The target is the transposase IS204/IS1001/IS1096/IS1165 DDE domain-containing protein from Ferrimicrobium acidiphilum.

Target sequence: MADPFHLIKIANTRLDETRRRVQQNILGHRGRGGDPLYRIRRLLNMAKEKLTEGANDKLTRFLEAGDPDNEVATSWRAKESLRELYTYRDPDLARDHLDALISDFTDNQRPPEVQLLGRTLKSWHDEIPAQ

Starting antibody Fv, numbered sequentially along each chain: VH: QVQLQQSGADLVRPGASVKLSCTASGFLITLYDIHWVKQRPEQGLEWIGRIIPMLGSAKYAPKFQDKATLTADTSSNTAYLQLSSLTSEDTAVYYCGRRNYHLSWGQGTTLTVSS VL: DIVMTQSQKLMSTSVGDRVSITCKASQIINNRVAWYQQKPGQSPKPLIYLASKRHTGVPDRFTGSGSGTDFTLTINNVQSDDLADYFCLQFYSSQLTFGAGTKLELK

A model of the two together, with the target as the first chain:
């Protein structure tokens, strides 16, 4: 886990892709300004701990309004749980958390963007040399 | 395997409070919504609410807004349902569930409220 | 609130029969329906999700169909182990609602 910035950037890219696909599928247009998912596009990319209580409420309400299958919510939780990985000081706990993420994200019932993120994590995990 | 293990049956007096637990194994609760459902033979299944463990954010059915409190402890991978001011109407089986395209249910906790 | 109506509360059948259990939504919910089997003293067991997809381990004789407002769970070649309550659940809204259930029993 050498560079969290690059992995989190990849996760945010997957999240943006999920949001755009869900908007297109539900509303039949590309990111109209009144769309609830479009209105939270920047909140979705922020770190969870930087969101005010009002922003958390807006995020929750607009996901509920614009994301009926919880696909965008799933992708957002995936990004935040990956960020949580980098808060662990114990490398064994970090490894266990990473293994849980890979197993969950690659499940065939997860959004395709989350599955892609899971495969990216698995590839990176397999290439980390044992010390 | 994916499993939700709920706390054991409880017998309580009217007016008391109780806290029911739902511990996940085989998955991280922070990646899902956790739902709570009440079942009585004559009343069927009633949705109590759901918690988003990643945010600690709960939503309740109006009937349960002043009755139920949903919390989660992500470090123990456990969700909780607290019921207050218990009456005989609260006697039921309570289920937790992990939401995906369906609910994956725990085994249920039987609560009996008896004077 | 989305009301899920199972008009048949009790159905009598024989082993080997084909049974259809219906569920009607009070508004269009696309395919956001799941079906569950519940036996006395047990938690609900998933059968069908997204109206027509079988959950892992569910026998092929269970099939789900419908979209929009009208949904059907069909059990082909009923076995004695299939005698249970069956209910639908909608996932269209964040506030989940349930059918009242259909009990399947032997004639």
């Amino acid at each position: 886990m050498a560079d969290p910035f690059h992995l989190i950037k990849i996760a945010n890219t997957r999240l943006d892709e999920t949001r755009r696909r869900v908007q297109q599928n539900i509303l039949g247009h590309r990111g109209r300004g009144g769309d609830p998912l479009y209105r939270i596009r920047r909140l979705l990319n922020m770190a969870k701990e930087k969101l005010t209580e009002g922003a958390n409420d807006k995020l929750t309400r607009f996901l509920e309004a614009g994301d009926p299958d919880n696909e965008v919510a799933t992708s957002w939780r995936a990004k935040e749980s990956l960020r949580e990985l980098y808060t662990y000081r114990d490398p064994d706990l970090a490894r266990d958390h990473l293994d849980a993420l890979i197993s969950d994200f690659t499940d065939n019932q997860r959004p395709p963007e989350v599955q892609l993120l899971g495969r990216t994590l698995k590839s990176w995990h397999d290439e980390i040399p044992a010390q | 395997q994916v499993q939700l293990q709920q706390s054991g049956a409880d017998l309580v007096r009217p007016g008391a409070s109780v806290k029911l637990s739902c511990t996940a194994s085989g998955f991280l609760i922070t990646l899902y919504d956790i739902h709570w459902v009440k079942q009585r033979p004559e009343q069927g299944l009633e949705w109590i609410g759901r918690i988003i463990p990643m945010l600690g954010s709960a939503k309740y059915a109006p009937k349960f807004q002043d009755k139920a409190t949903l919390t989660a402890d992500t470090s123990s991978n456990t969700a909780y349902l607290q019921l207050s001011s218990l009456t005989s109407e609260d006697t039921a089986v309570y289920y937790c569930g992990r939401r995906n395209y369906h609910l994956s249910w725990g085994q249920g906790t039987t609560l009996t409220v008896s004077s | 609130d989305i009301v899920m109506t199972q008009s048949q509360k009790l159905m009598s059948t024989s082993v080997g029969d084909r049974v259809s259990i219906t569920c009607k939504a009070s508004q269009i919910i696309n395919n956001r329906v799941a079906w569950y089997q519940q036996k006395p003293g047990q938690s609900p067991k998933p059968l069908i999700y997204l109206a027509s997809k079988r959950h892992t381990g569910v026998p092929d004789r269970f099939t789900g169909s419908g979209s929009g407002t009208d949904f059907t769970l069909t059990i082909n070649n009923v076995q004695s182990d299939d005698l249970a309550d069956y209910f639908c659940l909608q996932f269209y809204s964040s506030q989940l609602t349930f059918g009242a259930g259909t009990k399947l029993e032997l004639k």

All structures and outcomes here are computed rather than measured.

With heavy-chain L31Y/Y101Q, predicted engagement with the target fades sharply. In the starting design, Leu31 nestles against the target's Arg77, Asp104 and Phe105, and its backbone hydrogen-bonds to Arg110, while Tyr101 only grazes the target. The mutant cannot be placed reliably. Tyrosine may be too bulky for the leucine's site, though either change could be responsible.

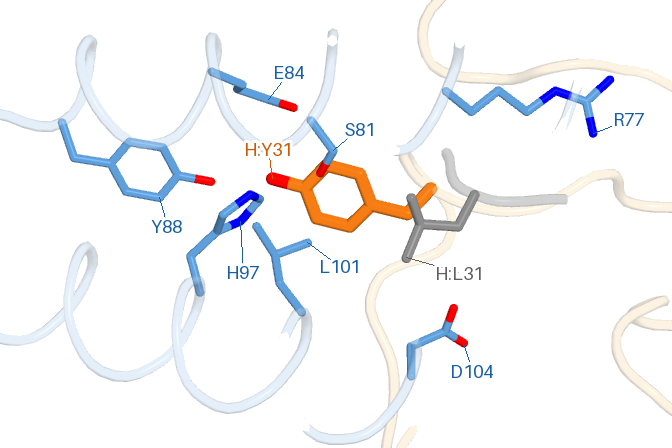
Heavy-chain L31Y overlaid on the earlier pose near target Arg77, Leu101 and Asp104, with the old side chain gray, the new one orange and target residues blue. These views use one predicted model apiece and draw its polar contacts as dashes; the text follows the consensus of the predictions, so the two can differ.

Predicted affinity drops after heavy-chain Y101S and light-chain F91M. Ser101 gains a hydrogen bond to target Gln109, but heavy-chain Asn100 and light-chain Tyr49 lose theirs. Light-chain Met91 also gives up the phenylalanine's faint contact with target Pro68. The new bond seems a poor trade for those it replaces.

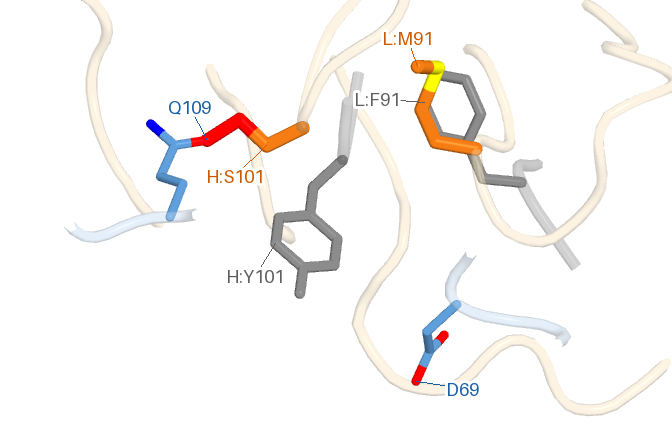
Heavy-chain Y101S and light-chain F91M, with target Asp69 and Gln109.

Against the current lead, still the starting design, heavy-chain H102I with light-chain V33L ranks about equally for predicted binding. Neither position makes lasting contact with the target before or after, which probably explains the indifference. The lead stays.

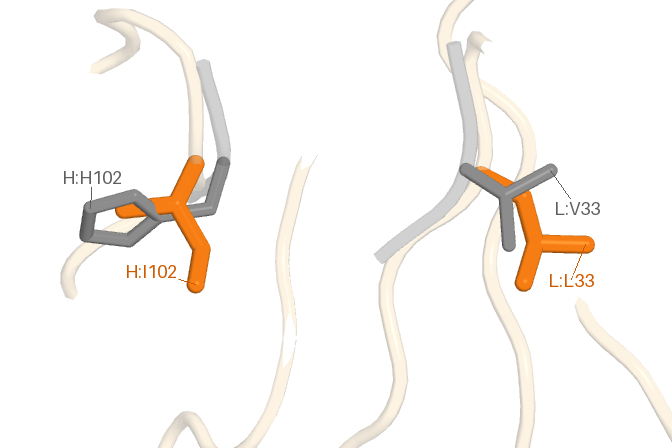
Heavy-chain H102I and light-chain V33L, with no target residue near enough to draw.

The heavy-chain L55D/N100Y mutant likely engages the target far more weakly. In CDR-H2, Leu55 rests against target Lys48 and Trp76, and the short, charged aspartate gives up that packing without forming a salt bridge to the lysine. In CDR-H3, Tyr100 hydrogen-bonds to the backbone of target Gln109 and lies along Gln109, Arg110 and Pro111, but heavy-chain Leu31 loses its bond to Arg110. The losses apparently outweigh the ring's added contact.

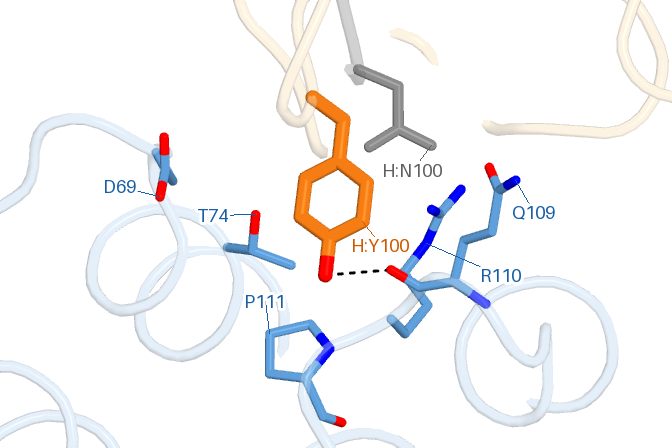
Heavy-chain N100Y beside target Gln109, Arg110 and Pro111.

After heavy-chain H102L and light-chain F91G, modelled affinity is much reduced. Both new residues merely skim the target. Elsewhere, heavy-chain Leu31 loses its packing with target Arg77, and light-chain Tyr49 its hydrogen bond to Gln109. Replacing a large ring with glycine may remove support for the binding loops, even where that ring had little target contact.

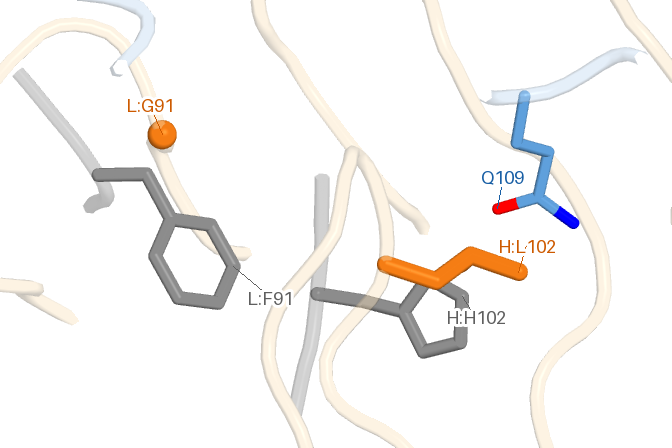
Light-chain F91G and heavy-chain H102L, with target Gln109.

Compared with the current lead, heavy-chain T30E/S57D ranks higher for predicted binding. Thr30 only brushed the target, whereas the longer Glu30 lies against target Ser81 and hydrogen-bonds to it, despite the like charge of nearby Glu84. Asp57 comes just within reach of target Thr60. The Ser81 bond is the most visible explanation, though the changes are not tested separately. This mutant becomes the lead.

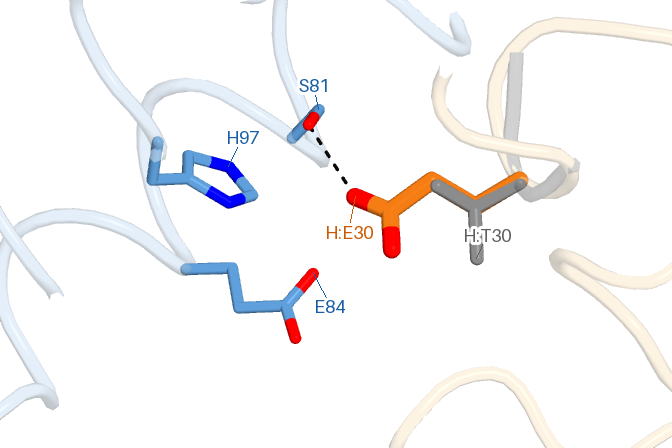
Heavy-chain T30E with target Ser81, Glu84 and His97.

With heavy-chain L31D/Y101H, engagement likely falls steeply, and the model finds no trustworthy placement. Aspartate would put a negative charge beside target Asp104 and Phe105, where leucine offered a nonpolar surface. Tyr101, which in this lead leans on target Asp69, is also gone, so the cause remains uncertain.

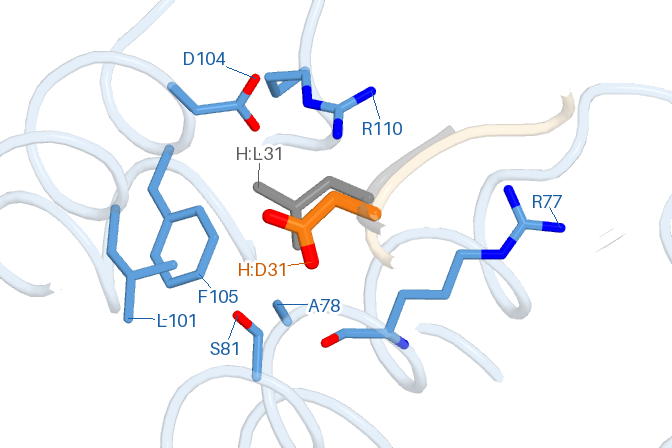
Heavy-chain L31D overlaid on the earlier pose, near target Arg77, Asp104, Phe105 and Arg110.

Predicted affinity improves after heavy-chain I52F/R99F/N100Q. Ile52 hardly reached the target, but Phe52 settles against its Thr60, Trp76 and Arg77. Gln100, slightly longer than asparagine, lies along target Gln109 and Arg110, hydrogen-bonding to the former's backbone and to the latter. Phe99 has no consistent contact here. Better reach seems to repay the loss of heavy-chain Arg50's salt bridge to target Glu64 and Met54's backbone bond to target Lys48. All three changes carry forward.

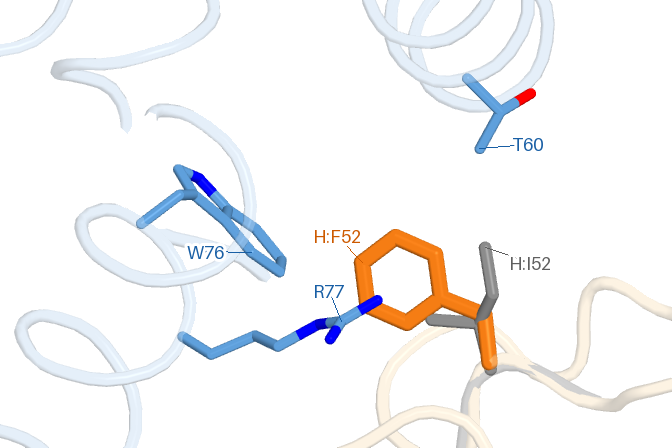
Heavy-chain I52F with target Thr60, Trp76 and Arg77.

Set against this lead, heavy-chain F52D/Q100D ranks lower for predicted binding. Asp52 forms a salt bridge with target Arg77 but surrenders the ring's broad packing. Asp100 loses hold of target Gln109 and Arg110, and heavy-chain Leu31's bond to Arg110 disappears too. Placing acids near arginines does not appear to make up for the lost fit.

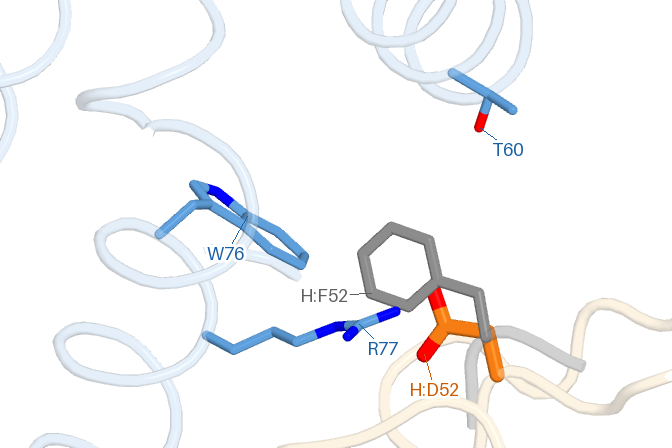
Heavy-chain F52D with target Thr60, Trp76 and Arg77.

The heavy-chain E30N/Y32I mutant likely engages the target much less well, and its position on the target is uncertain. In the lead, Glu30 bonds to target Ser81, while Tyr32 hydrogen-bonds to target Asp104 and rests against it and Arg110. Asparagine has less reach than glutamate, and isoleucine has neither ring nor hydroxyl, so CDR-H1 may lose its grip at both positions.

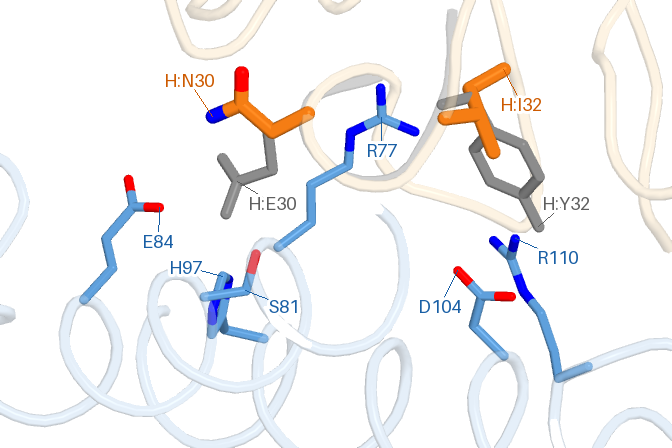
Heavy-chain E30N/Y32I with target Ser81, Asp104 and Arg110.

After heavy-chain L28M/Y101L, computed affinity is greatly reduced. Leu28 had been tucked against target His97 and Ala100, and Tyr101 against Gln109. With no dependable pose, contacts cannot explain this result. Every replacement of Tyr101 so far has accompanied a decline, though always alongside another change.

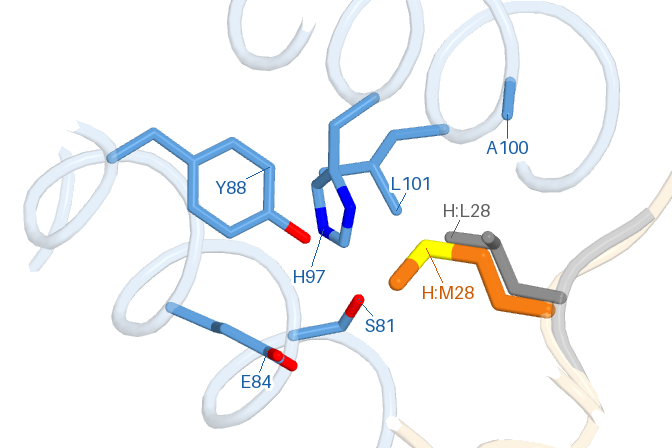
Heavy-chain L28M overlaid on the earlier pose, near target His97, Ala100 and Leu101.

Relative to the current lead, heavy-chain E30T/F52T ranks lower for predicted binding. Returning to Thr30 forfeits the hydrogen bond to target Ser81, and the small Thr52 only grazes target Arg77. Heavy-chain Arg50 and Met54 recover their bonds to target Glu64 and Lys48, yet the design still slips, suggesting that Glu30 and Phe52 together are worth more.

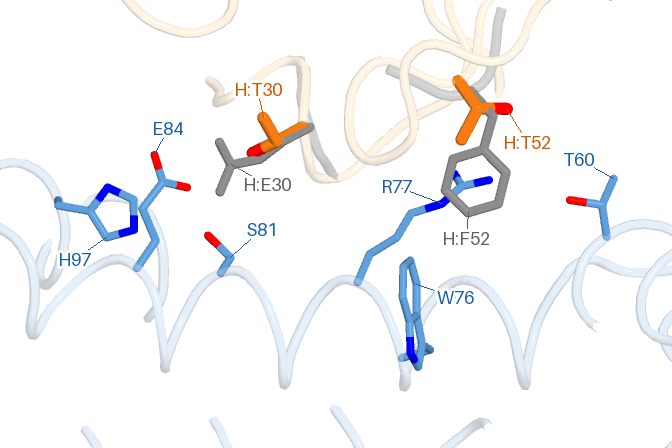
Heavy-chain E30T/F52T with target Thr60, Trp76, Arg77 and Ser81.

With heavy-chain L28T and light-chain R32Y, predicted engagement weakens drastically. Thr28 loses the leucine's contact with target His97 and Ala100, and neutral light-chain Tyr32 cannot keep the arginine's salt bridge to target Asp69. The antibody adopts a different pose, perhaps because these contacts helped set its orientation.

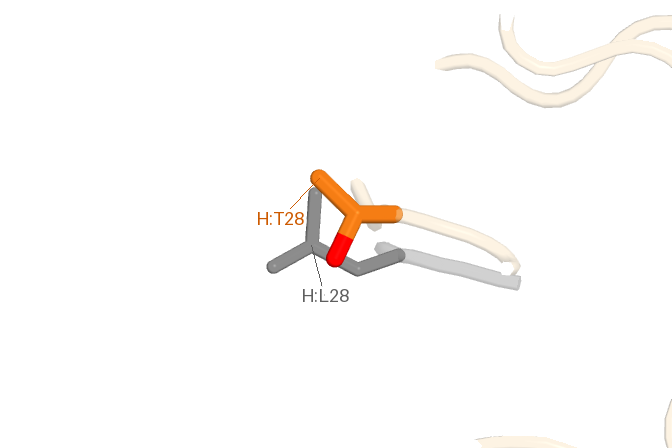
Heavy-chain L28T with the old binder overlaid on the new pose, and no target residue near enough to draw.

Modelled affinity rises after heavy-chain P53T and light-chain H55N. Light-chain Asn55 hydrogen-bonds to target Gln109, which the histidine did not hold, and amides are well suited to pairing this way. However, light-chain Tyr49 loses its own bond to Gln109, and heavy-chain Phe52 leaves target Thr60. Position 53 has no lasting target contact either way, so contacts only partly explain the gain. Both changes join the lead.

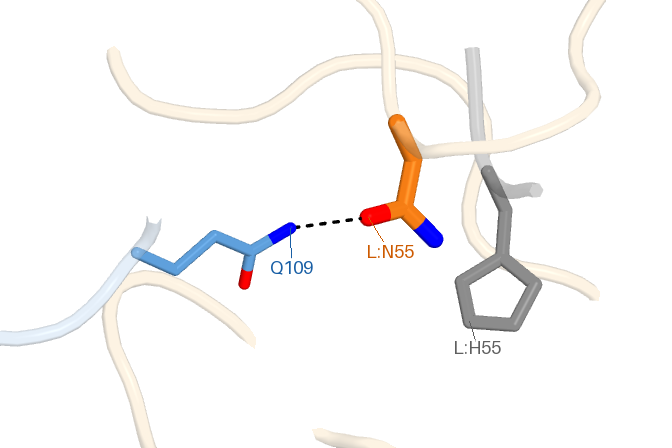
Light-chain H55N with target Gln109.

Benchmarked against that lead, heavy-chain L31F with light-chain Y49H ranks far lower for predicted binding. Phe31 keeps the leucine's neighbours and adds target Ser81, but loses the backbone bond to Arg110. Heavy-chain Gln100 also loses its bond to Arg110, and heavy-chain Tyr32 its packing with target Asp104, hinting that the larger ring disturbs its surroundings. The smaller light-chain His49 meanwhile keeps only a trace of the tyrosine's contact with target Gln109. Neither change is kept.

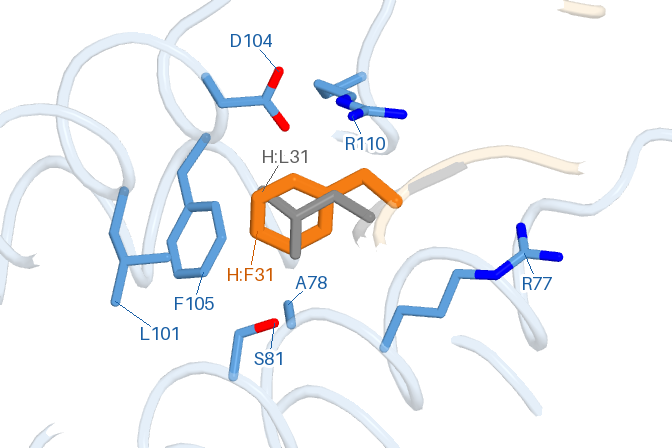
Heavy-chain L31F with target Arg77, Leu101, Asp104, Phe105 and Arg110.

The best design overall carries heavy-chain T30E/I52F/P53T/S57D/R99F/N100Q and light-chain H55N. It has a confidently modelled interface and is predicted to bind far better than the start.

Final sequence: VH: QVQLQQSGADLVRPGASVKLSCTASGFLIELYDIHWVKQRPEQGLEWIGRIFTMLGDAKYAPKFQDKATLTADTSSNTAYLQLSSLTSEDTAVYYCGRFQYHLSWGQGTTLTVSS VL: DIVMTQSQKLMSTSVGDRVSITCKASQIINNRVAWYQQKPGQSPKPLIYLASKRNTGVPDRFTGSGSGTDFTLTINNVQSDDLADYFCLQFYSSQLTFGAGTKLELK

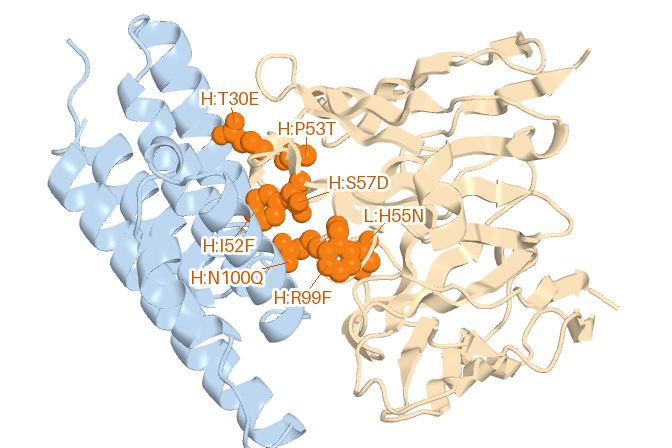
The final complex, with the target pale blue, the binder pale orange and side chains that differ from the start as orange spheres.

Against the target's helices, the predictions favor well-fitted nonpolar side chains on the heavy chain: Leu28 by target Ala100, Leu31 among Arg77, Leu101, Asp104 and Phe105, and Phe52, Met54 and Leu55 around Trp76. They also favor polar groups with enough reach: heavy-chain Glu30 for target Ser81, Tyr32 for Asp104, and Gln100 for Gln109 and Arg110. Light-chain Tyr49 and Asn55 add packing and a hydrogen bond at Gln109. The preferred design keeps salt bridges from heavy-chain Asp33 to target Arg77, heavy-chain Lys59 to Glu64, and light-chain Arg32 to Asp69.

Because changes were always tested in combination, the warnings are inferences. The predictions disfavor rings or an acid at heavy-chain position 31, aspartate in place of heavy-chain Phe52, Leu55 or Gln100, and replacing heavy-chain Leu28, Tyr32 or Tyr101, or light-chain Phe91. Above all, they favor adding contacts while preserving the heavy chain's hold on target Arg77, Asp104 and Arg110.